# Substitutions in a minibinder against a Vibrio N-acetyltransferase

The target is an N-acetyltransferase from Vibrio, possibly a single domain of it.

Target sequence: MELELLEEKHFQSLFEFEKNNRDWFEQFVPPRPPSYESFASFRDITNSLIEQHEEGTGYFYVVVEDGEVIARANIIDVTDDECEIGYRVCQKWSGKGVASFAVKQLIEIARDELDLRLLTAKAATNNPASMRVLEKAEFVRVGQEKNAFVLNGKTLTLACYEKTLN

Starting binder: MDEEFEELKLRLLAKLAKAETPREIRRVIKEAVKEAVEGDLDAFLLLQEAYYEIQEEAAANGDDPKLKAILKELEVKYDIFQFSVVEGV

This is the structural model for those sequences.
């Protein structure tokens, strides 16, 4: 599997990734915005995200296996020496080391390509497996965001993590 | 819905109405999300409700270019805010 910077050649596979895994992702996070309902509007919003690559404020990646997108991995809210990271893995590839691969790749990029010193990440407290991925990558829990969102009638808390890069 | 959430939403909408550039729109949205998070309010719901109120206004006003720009930035921020959350193993 390979981590690739998001570009137009990925858009069709990424659109299918989001569409085919919608019910899977909505077990954990609120739905994607309405632009994800058609390829045309999906392309437009995704191009708006890609503008951040040139601005240096965000970097959006995909994990590709056998020519298909199997995960998203993101560096967002880049400042002089800090950023936030996130990822999502398709249902088919869940539990197969893709999340750990994505986190490792994002750490290496942040340290070696972007010269950043602090990464932050958030995981819902009802998802202990995602919390363990961050903890295995040596992120440290430093706080929480209570009432972060409502999912299926339940208010969820996000655990907030940090990792210092040398 | 509590009064703090409704007050924050009304302030966001008022500031969006005064914003004149995409950069100002993004700044207003970013500040409102930060305030929601610091106050333990649902930032996803805030962005969603603001979107639908502006969308109603845009439908009533013949697709005003300013309202379209606001809708775009709300949707982009909603999407980016989701990207800061790890999900899956």
């Amino acid at each position: 599997m390979e981590l690739e910077l998001l570009e137009e050649k990925h858009f069709q596979s990424l659109f299918e990734f989001e569409k085919n895994n919608r019910d899977w992702f909505e077990q954990f996070v609120p739905p994607r915005p309405p632009s994800y309902e058609s390829f045309a509007s999906f392309r437009d919003i995704t191009n708006s995200l890609i503008e951040q690559h040139e601005e240096g404020t965000g970097y959006f990646y995909v994990v590709v296996e056998d020519g298909e997108v199997i995960a998203r991995a993101n560096i967002i809210d880049v400042t002089d020496d800090e950023c936030e990271i996130g990822y999502r893995v398709c249902q088919k590839w869940s539990g197969k080391g893709v999340a750990s691969f994505a986190v490792k790749q994002l750490i290496e990029i942040a340290r070696d390509e972007l010269d950043l010193r602090l990464l932050t990440a958030k995981a819902a407290t009802n998802n202990p497996a995602s919390m363990r991925v961050l903890e295995k990558a040596e992120f440290v829990r430093v706080g929480q965001e209570k009432n972060a969102f409502v999912l299926n009638g339940k208010t969820l808390t996000l655990a907030c993590y940090e990792k210092t890069l040398n | 819905m509590d009064e703090e959430f409704e007050e924050l939403k009304l302030r966001l909408l008022a500031k969006l109405a005064k914003a004149e550039t995409p950069r100002e729109i993004r700044r207003v949205i970013k500040e409102a999300v930060k305030e929601a998070v610091e106050g333990d309010l649902d930032a996803f719901l805030l962005l969603q409700e603001a979107y639908y109120e502006i969308q109603e206004e845009a439908a009533a006003n013949g697709d005003d270019p300013k309202l379209k720009a606001i809708l775009k930035e709300l949707e982009v921020k909603y999407d980016i805010f989701q990207f800061s959350v790890v999900e899956g193993v």

All structures and binding effects described here were computed rather than measured.

## Candidate 1

Following Asp42 to Asn, Glu73 to Asp and Val89 to Ser, the binder was predicted to bind far more weakly. Its terminal Val89 had rested against the target's Ala129, Ser130 and Val133, whereas serine found no lasting partner, suggesting that this site favors a nonpolar group. Binder Asn42 lost aspartate's hydrogen bond to target Val150, position 73 made no stable contact either way, and the binder shifted. The starting design remained the baseline.

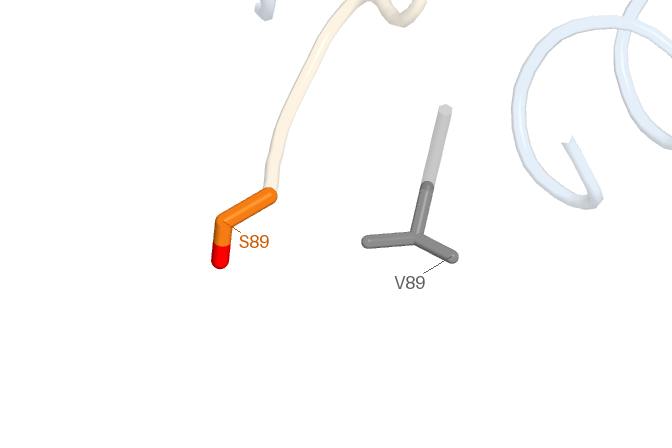
Val89 to Ser, with the old binder overlaid on the new pose, the old side chain gray and the new orange; target residues, blue elsewhere, are too distant to appear. Only one of the repeated predictions is pictured each time, with dashes for its possible hydrogen bonds; the text counts only contacts that most of the models share.

## Candidate 2

For the variant with Glu75 to Asp, Asp79 to Asn and Gln82 to Arg, predicted binding deteriorated. Binder Gln82 had hydrogen-bonded to the target's Pro30, Pro31 and Arg32. Arginine abandoned that loop and approached target Lys122, where like charges may have repelled. Binder Asn79 could not keep the salt bridge to target Arg32, and the shorter Asp75 held target Ser35 less extensively.

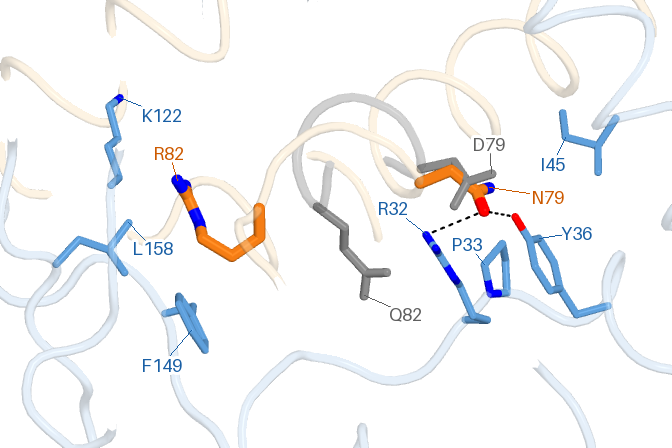
Asp79 to Asn and Gln82 to Arg, with target Arg32, Tyr36 and Lys122.

## Candidate 3

Together, Asp42 to Pro, Asp79 to Thr and Val85 to Ile weakened modelled binding. Binder Pro42 lost the contacts with target Phe149 and Val150. Binder Thr79 touched only target Tyr36, giving up a salt bridge and some packing with no replacement. Binder Ile85 gained backbone pairing with target Tyr87, but the set was dropped.

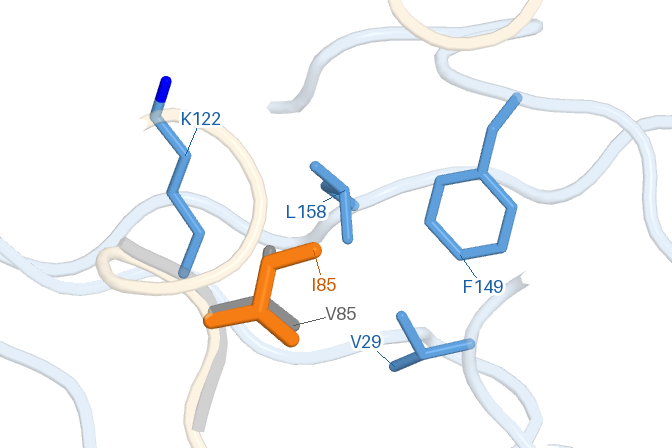
Val85 to Ile, with target Val29, Lys122, Phe149 and Leu158.

## Candidate 4

With Phe44 to Gln, Asp79 to Ser and Ile80 to Glu, predicted affinity decreased sharply. Binder Glu80 hydrogen-bonded to target Gln52, but placed a probably unfavorable charge against nonpolar Leu49 and Ile76 and near acidic Asp77. The binder also lost its aromatic contact between Phe44 and target Phe149, and its Ser79 no longer reached target Pro33 or Ile45. The whole pose moved.

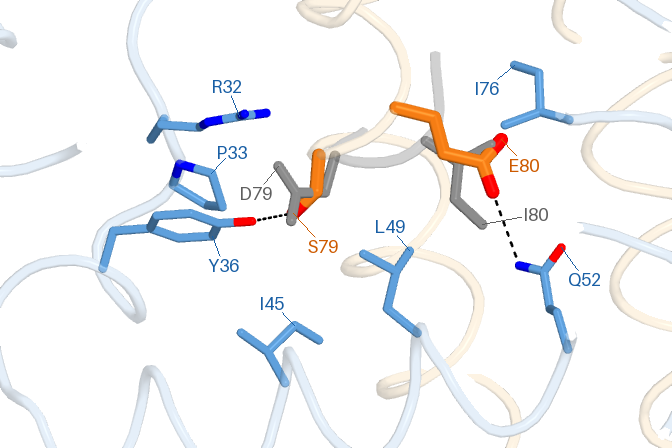
Asp79 to Ser and Ile80 to Glu, with target Arg32, Tyr36, Leu49, Gln52 and Ile76.

## Candidate 5

After Val76 to Trp, Ile80 to Tyr and Gln82 to Arg, the binder was expected to bind far more weakly. The complex could not be modelled reliably, so its contacts offered no explanation. Three larger side chains may have crowded the binder's fourth helix where it had faced target Leu49, Ile76 and Arg32.

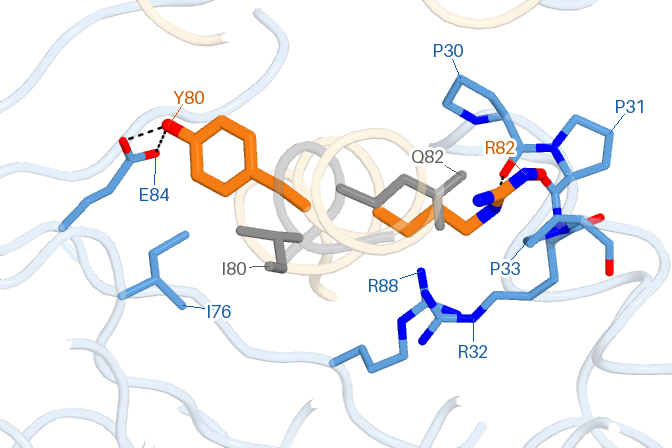
Gln82 to Arg and Ile80 to Tyr, with target Pro31, Arg32 and Ile76.

## Candidate 6

For the variant with Phe83 to Asp, Val86 to Ala and Gly88 to Ala, predicted binding improved. Binder Phe83 had lain against target Arg32 and Arg72 without offsetting their charges; aspartate formed salt bridges with both. In the binder's tail, Ala86 kept its backbone pairing with target Lys122 and added a bond to Ser130. Binder Ala88 reached the target's aromatic Trp24, Phe25 and Phe28, which glycine had not. Charge matching and a better-seated tail may both have helped, and all three substitutions entered the baseline.

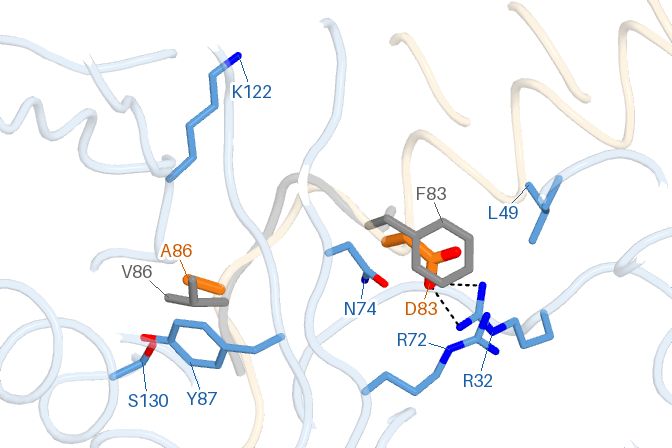
Phe83 to Asp and Val86 to Ala, with target Arg32, Arg72, Tyr87, Lys122 and Ser130.

## Candidate 7

Combining Asp42 to Asn, Ala88 to Gly and Val89 to Ser greatly weakened computed binding. Binder Gly88 left the target's aromatic cluster, and Ser89 kept a hydrogen bond to target Gly95 but none of valine's packing. Binder Asn42 only grazed target Phe149. Stripping both nonpolar groups from the tail was a likely cause.

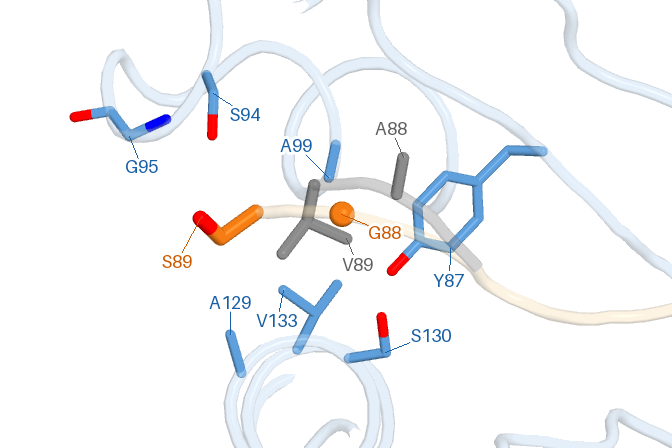
Val89 to Ser and Ala88 to Gly, with target Tyr87, Gly95, Ala129 and Val133.

## Candidate 8

With Ser84 to Tyr, Val85 to Tyr and Glu87 to Val, predicted affinity decreased. Binder Tyr84 gained a hydrogen bond to target Asp77, and Tyr85 left target Val29 for Lys122, Phe149 and Leu158. Binder Val87 touched target Phe28 but lost the salt bridge to Arg88 and the backbone bond to Asn127. With gains and losses mixed, the contacts did not clearly explain the decline.

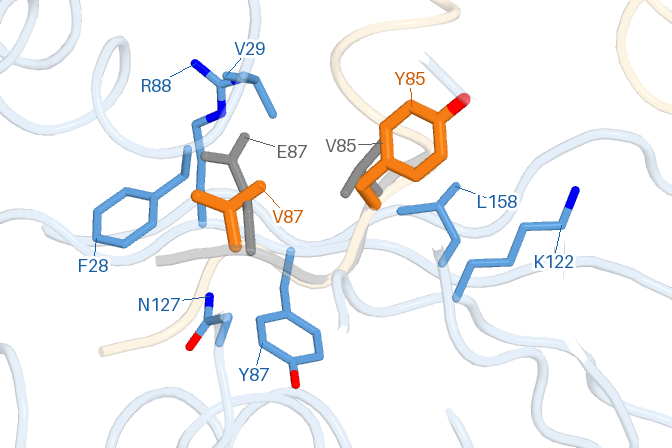
Glu87 to Val and Val85 to Tyr, with target Phe28, Val29, Arg88 and Asn127.

## Candidate 9

Following Glu75 to Asp, Ala88 to Val and Val89 to Leu, the modelled binder bound far more weakly. The enlarged tail residues roughly traded places: Val88 moved toward target Tyr87, Ala99 and Ser130, while Leu89 turned to target Trp24 and Phe28. This suggested that size mattered here as well as hydrophobicity. Binder Asp75 also lost a hydrogen bond to the target's Ser35 backbone.

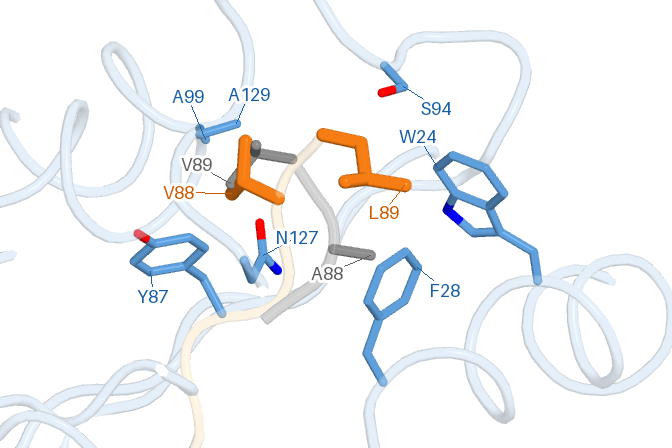
Val89 to Leu and Ala88 to Val, with target Trp24, Phe28, Tyr87 and Ala99.

## Candidate 10

For the variant with Asp79 to Val, Ser84 to Ala and Val85 to Ile, predicted binding improved. Binder Val79 surrendered the salt bridge to target Arg32 but nestled among Pro33, Tyr36, Ile45 and Leu49. That largely nonpolar patch plausibly suited valine better than the asparagine, threonine or serine tried earlier, and binder Asp83 now also paired with target Arg32. Binder Ala84 settled against target Ile76 and Glu84, while Ile85 added contact with target Phe149. This candidate became the baseline.

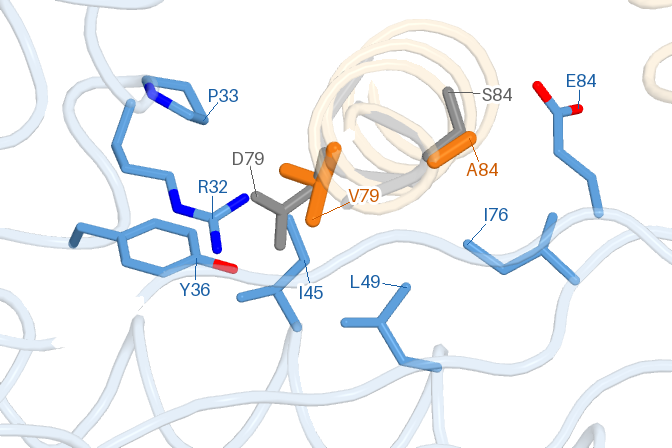
Asp79 to Val and Ser84 to Ala, with target Pro33, Tyr36, Ile45, Leu49 and Ile76.

## Candidate 11

Together, Lys72 to Phe, Lys77 to Arg and Glu87 to Gly strengthened predicted binding. Both binder lysines had made little or no contact. Phe72 now covered target Asp44, Ile45 and Ser48, while Arg77 formed a salt bridge with target Asp77, as did the binder's Lys30. Binder Gly87 lost the bridge to target Arg88, but kept its backbone bonds to Tyr87 and Asn127 and added one to Ser130, perhaps through greater flexibility. All three joined the baseline, their separate contributions unresolved.

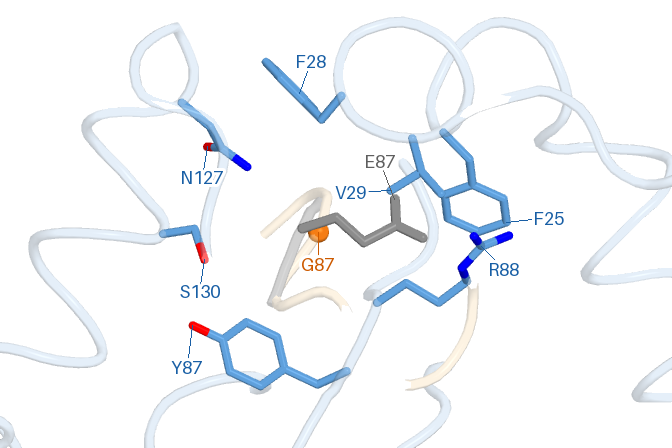
Glu87 to Gly, with target Tyr87, Arg88, Asn127 and Ser130.

## Candidate 12

With Asp42 to Asn, Asn61 to Lys and Glu75 to Gln, predicted affinity was roughly maintained. Binder Asn42 still touched target Phe149, and position 61 stayed out of contact. Binder Gln75 lost some packing but kept the hydrogen bond to target Ser35. Neither acidic charge seemed essential here, which cast further suspicion on the tail substitutions in candidates 1 and 7. The baseline was retained.

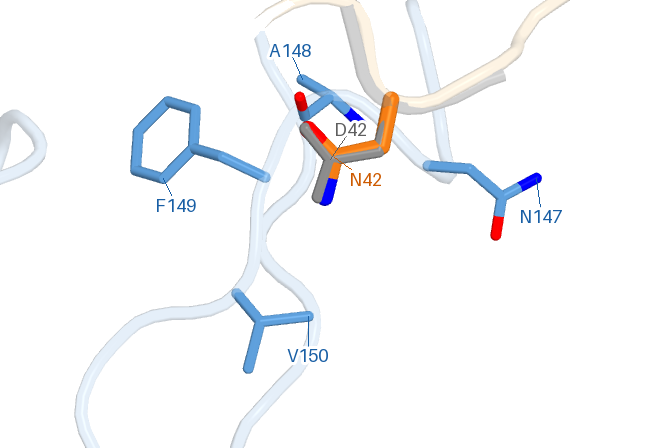
Asp42 to Asn, with target Asn147, Ala148, Phe149 and Val150.

## Candidate 13

After Asp40 to Gln, Asp83 to Phe and Val89 to Tyr, the binder was predicted to bind more weakly. Binder Phe83 packed broadly but forfeited the salt bridges to target Arg32 and Arg72. Binder Tyr89, possibly too large for valine's site, touched only target Gly95 and Ala129. Binder Gln40 lost most of aspartate's hydrogen bonding to target Lys146 and Asn147.

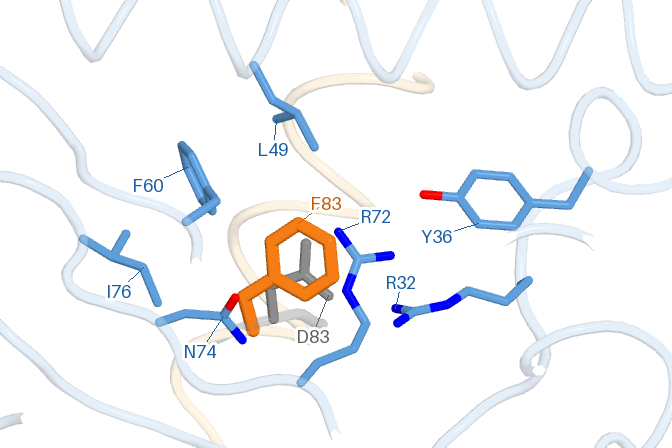
Asp83 to Phe, with target Arg32, Leu49, Phe60, Arg72 and Asn74.

## Candidate 14

For the variant with Asp42 to Leu, Asp83 to Glu and Ala84 to Leu, computed binding deteriorated. Binder Glu83 kept both salt bridges, but its extra length brought it near the target's like-charged Glu18. Both leucines added contacts, although binder Asp40 lost its bonds to the backbone of target Lys146 and Asn147. Either the repulsion or that loss might have outweighed the new packing.

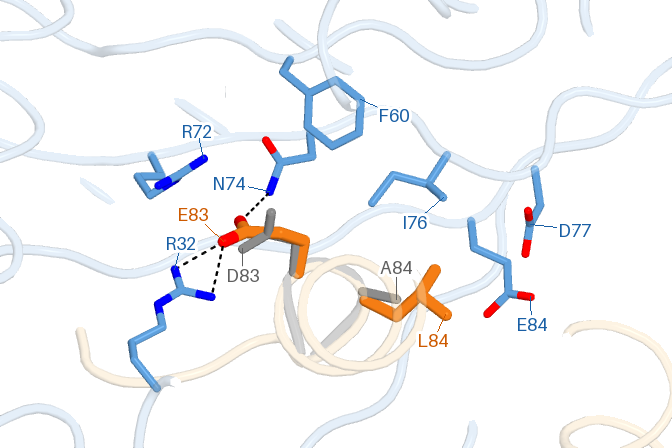
Asp83 to Glu and Ala84 to Leu, with target Arg32, Arg72, Ile76 and Glu84.

## Candidate 15

Combining Tyr78 to Val, Asp83 to Pro and Ala86 to Gln greatly weakened modelled binding. Proline, which tends to disrupt helices, moved binder position 83 away from the target's arginines. Binder Gln86 lost the backbone pairing with target Lys122, and Val78 only brushed target Pro33, where tyrosine had rested. The binder settled into a different pose.

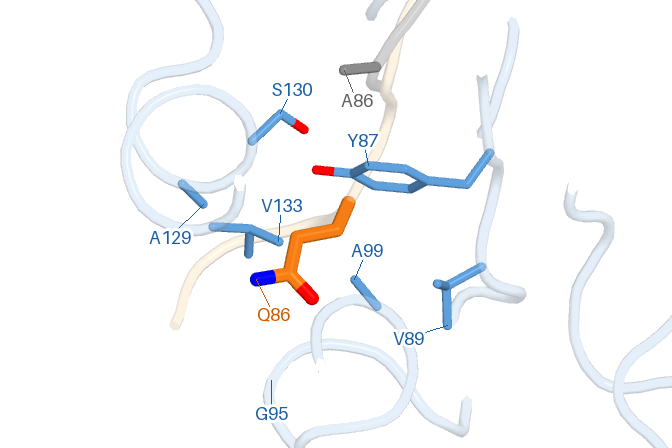
Ala86 to Gln, with the old binder overlaid on the new pose, beside target Tyr87, Val89, Ala99 and Ala129.

## Candidate 16

With Phe44 to Glu, Asp83 to Tyr and Ala84 to Trp, predicted affinity decreased sharply. Binder Glu44 lost the ring's packing against target Pro30 and Phe149. Binder Tyr83 hydrogen-bonded to target Arg32 and Arg72 but could not balance their charges. Binder Trp84 bonded to target Asp77, perhaps at the expense of that residue's salt bridge with binder Lys30, which disappeared.

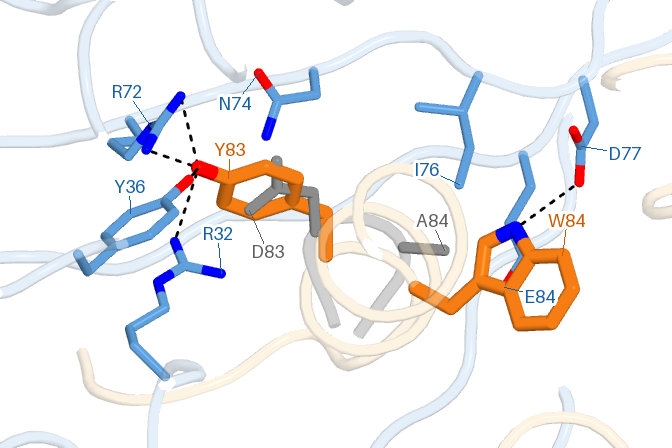
Asp83 to Tyr and Ala84 to Trp, with target Arg32, Arg72, Ile76 and Asp77.

## What the predictions favor

Candidate 11 was the best design overall, predicted to bind far more strongly than the start through a confidently modelled interface. It carried the substitutions from candidates 6, 10 and 11.

Final binder: MDEEFEELKLRLLAKLAKAETPREIRRVIKEAVKEAVEGDLDAFLLLQEAYYEIQEEAAANGDDPKLKAILFELEVRYVIFQDAIAGAV

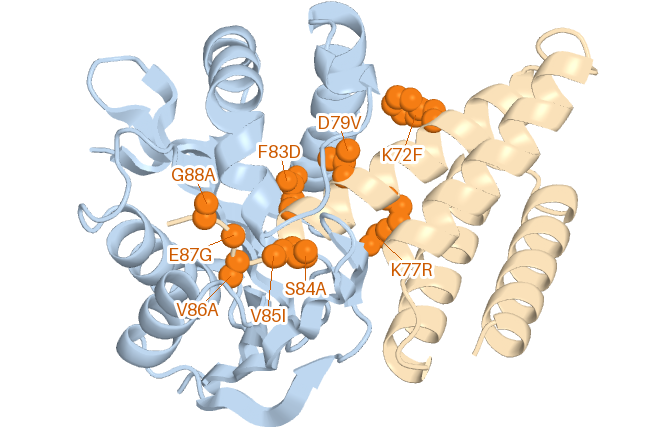
The final complex, with the target pale blue, the binder pale orange and side chains that differ from the start as orange spheres.

The binder's fourth helix and tail carried most of the interface, though substitutions always came in groups, so single-position preferences remained inferences. On the helix, the predictions favored a short acid, Asp83, between target Arg32 and Arg72, and a basic Arg77 facing target Asp77. Nonpolar Phe72, Val79 and Ile80 covered the target's surface around Ile45 and Leu49, while Gln82 and either Glu75 or Gln75 hydrogen-bonded to its Pro30 to Ser35 stretch.

Toward the binder's end, the predictions favored small residues at 84 and 86 to 88, with the tail's backbone bonded to target Tyr87 and Lys122. Binder Ala88 met the target's aromatic cluster, and Ile85 and Val89 supplied compact nonpolar packing. Farther away, binder Asp40 held target Lys146 and Asn147, and binder Phe44 lay against target Pro30 and Phe149.

The predictions argued against polar replacements at binder positions 44, 80 and 89, arginine at 82, proline, aromatics or a longer acid at 83, and extra bulk at 84, 86, 88 and 89.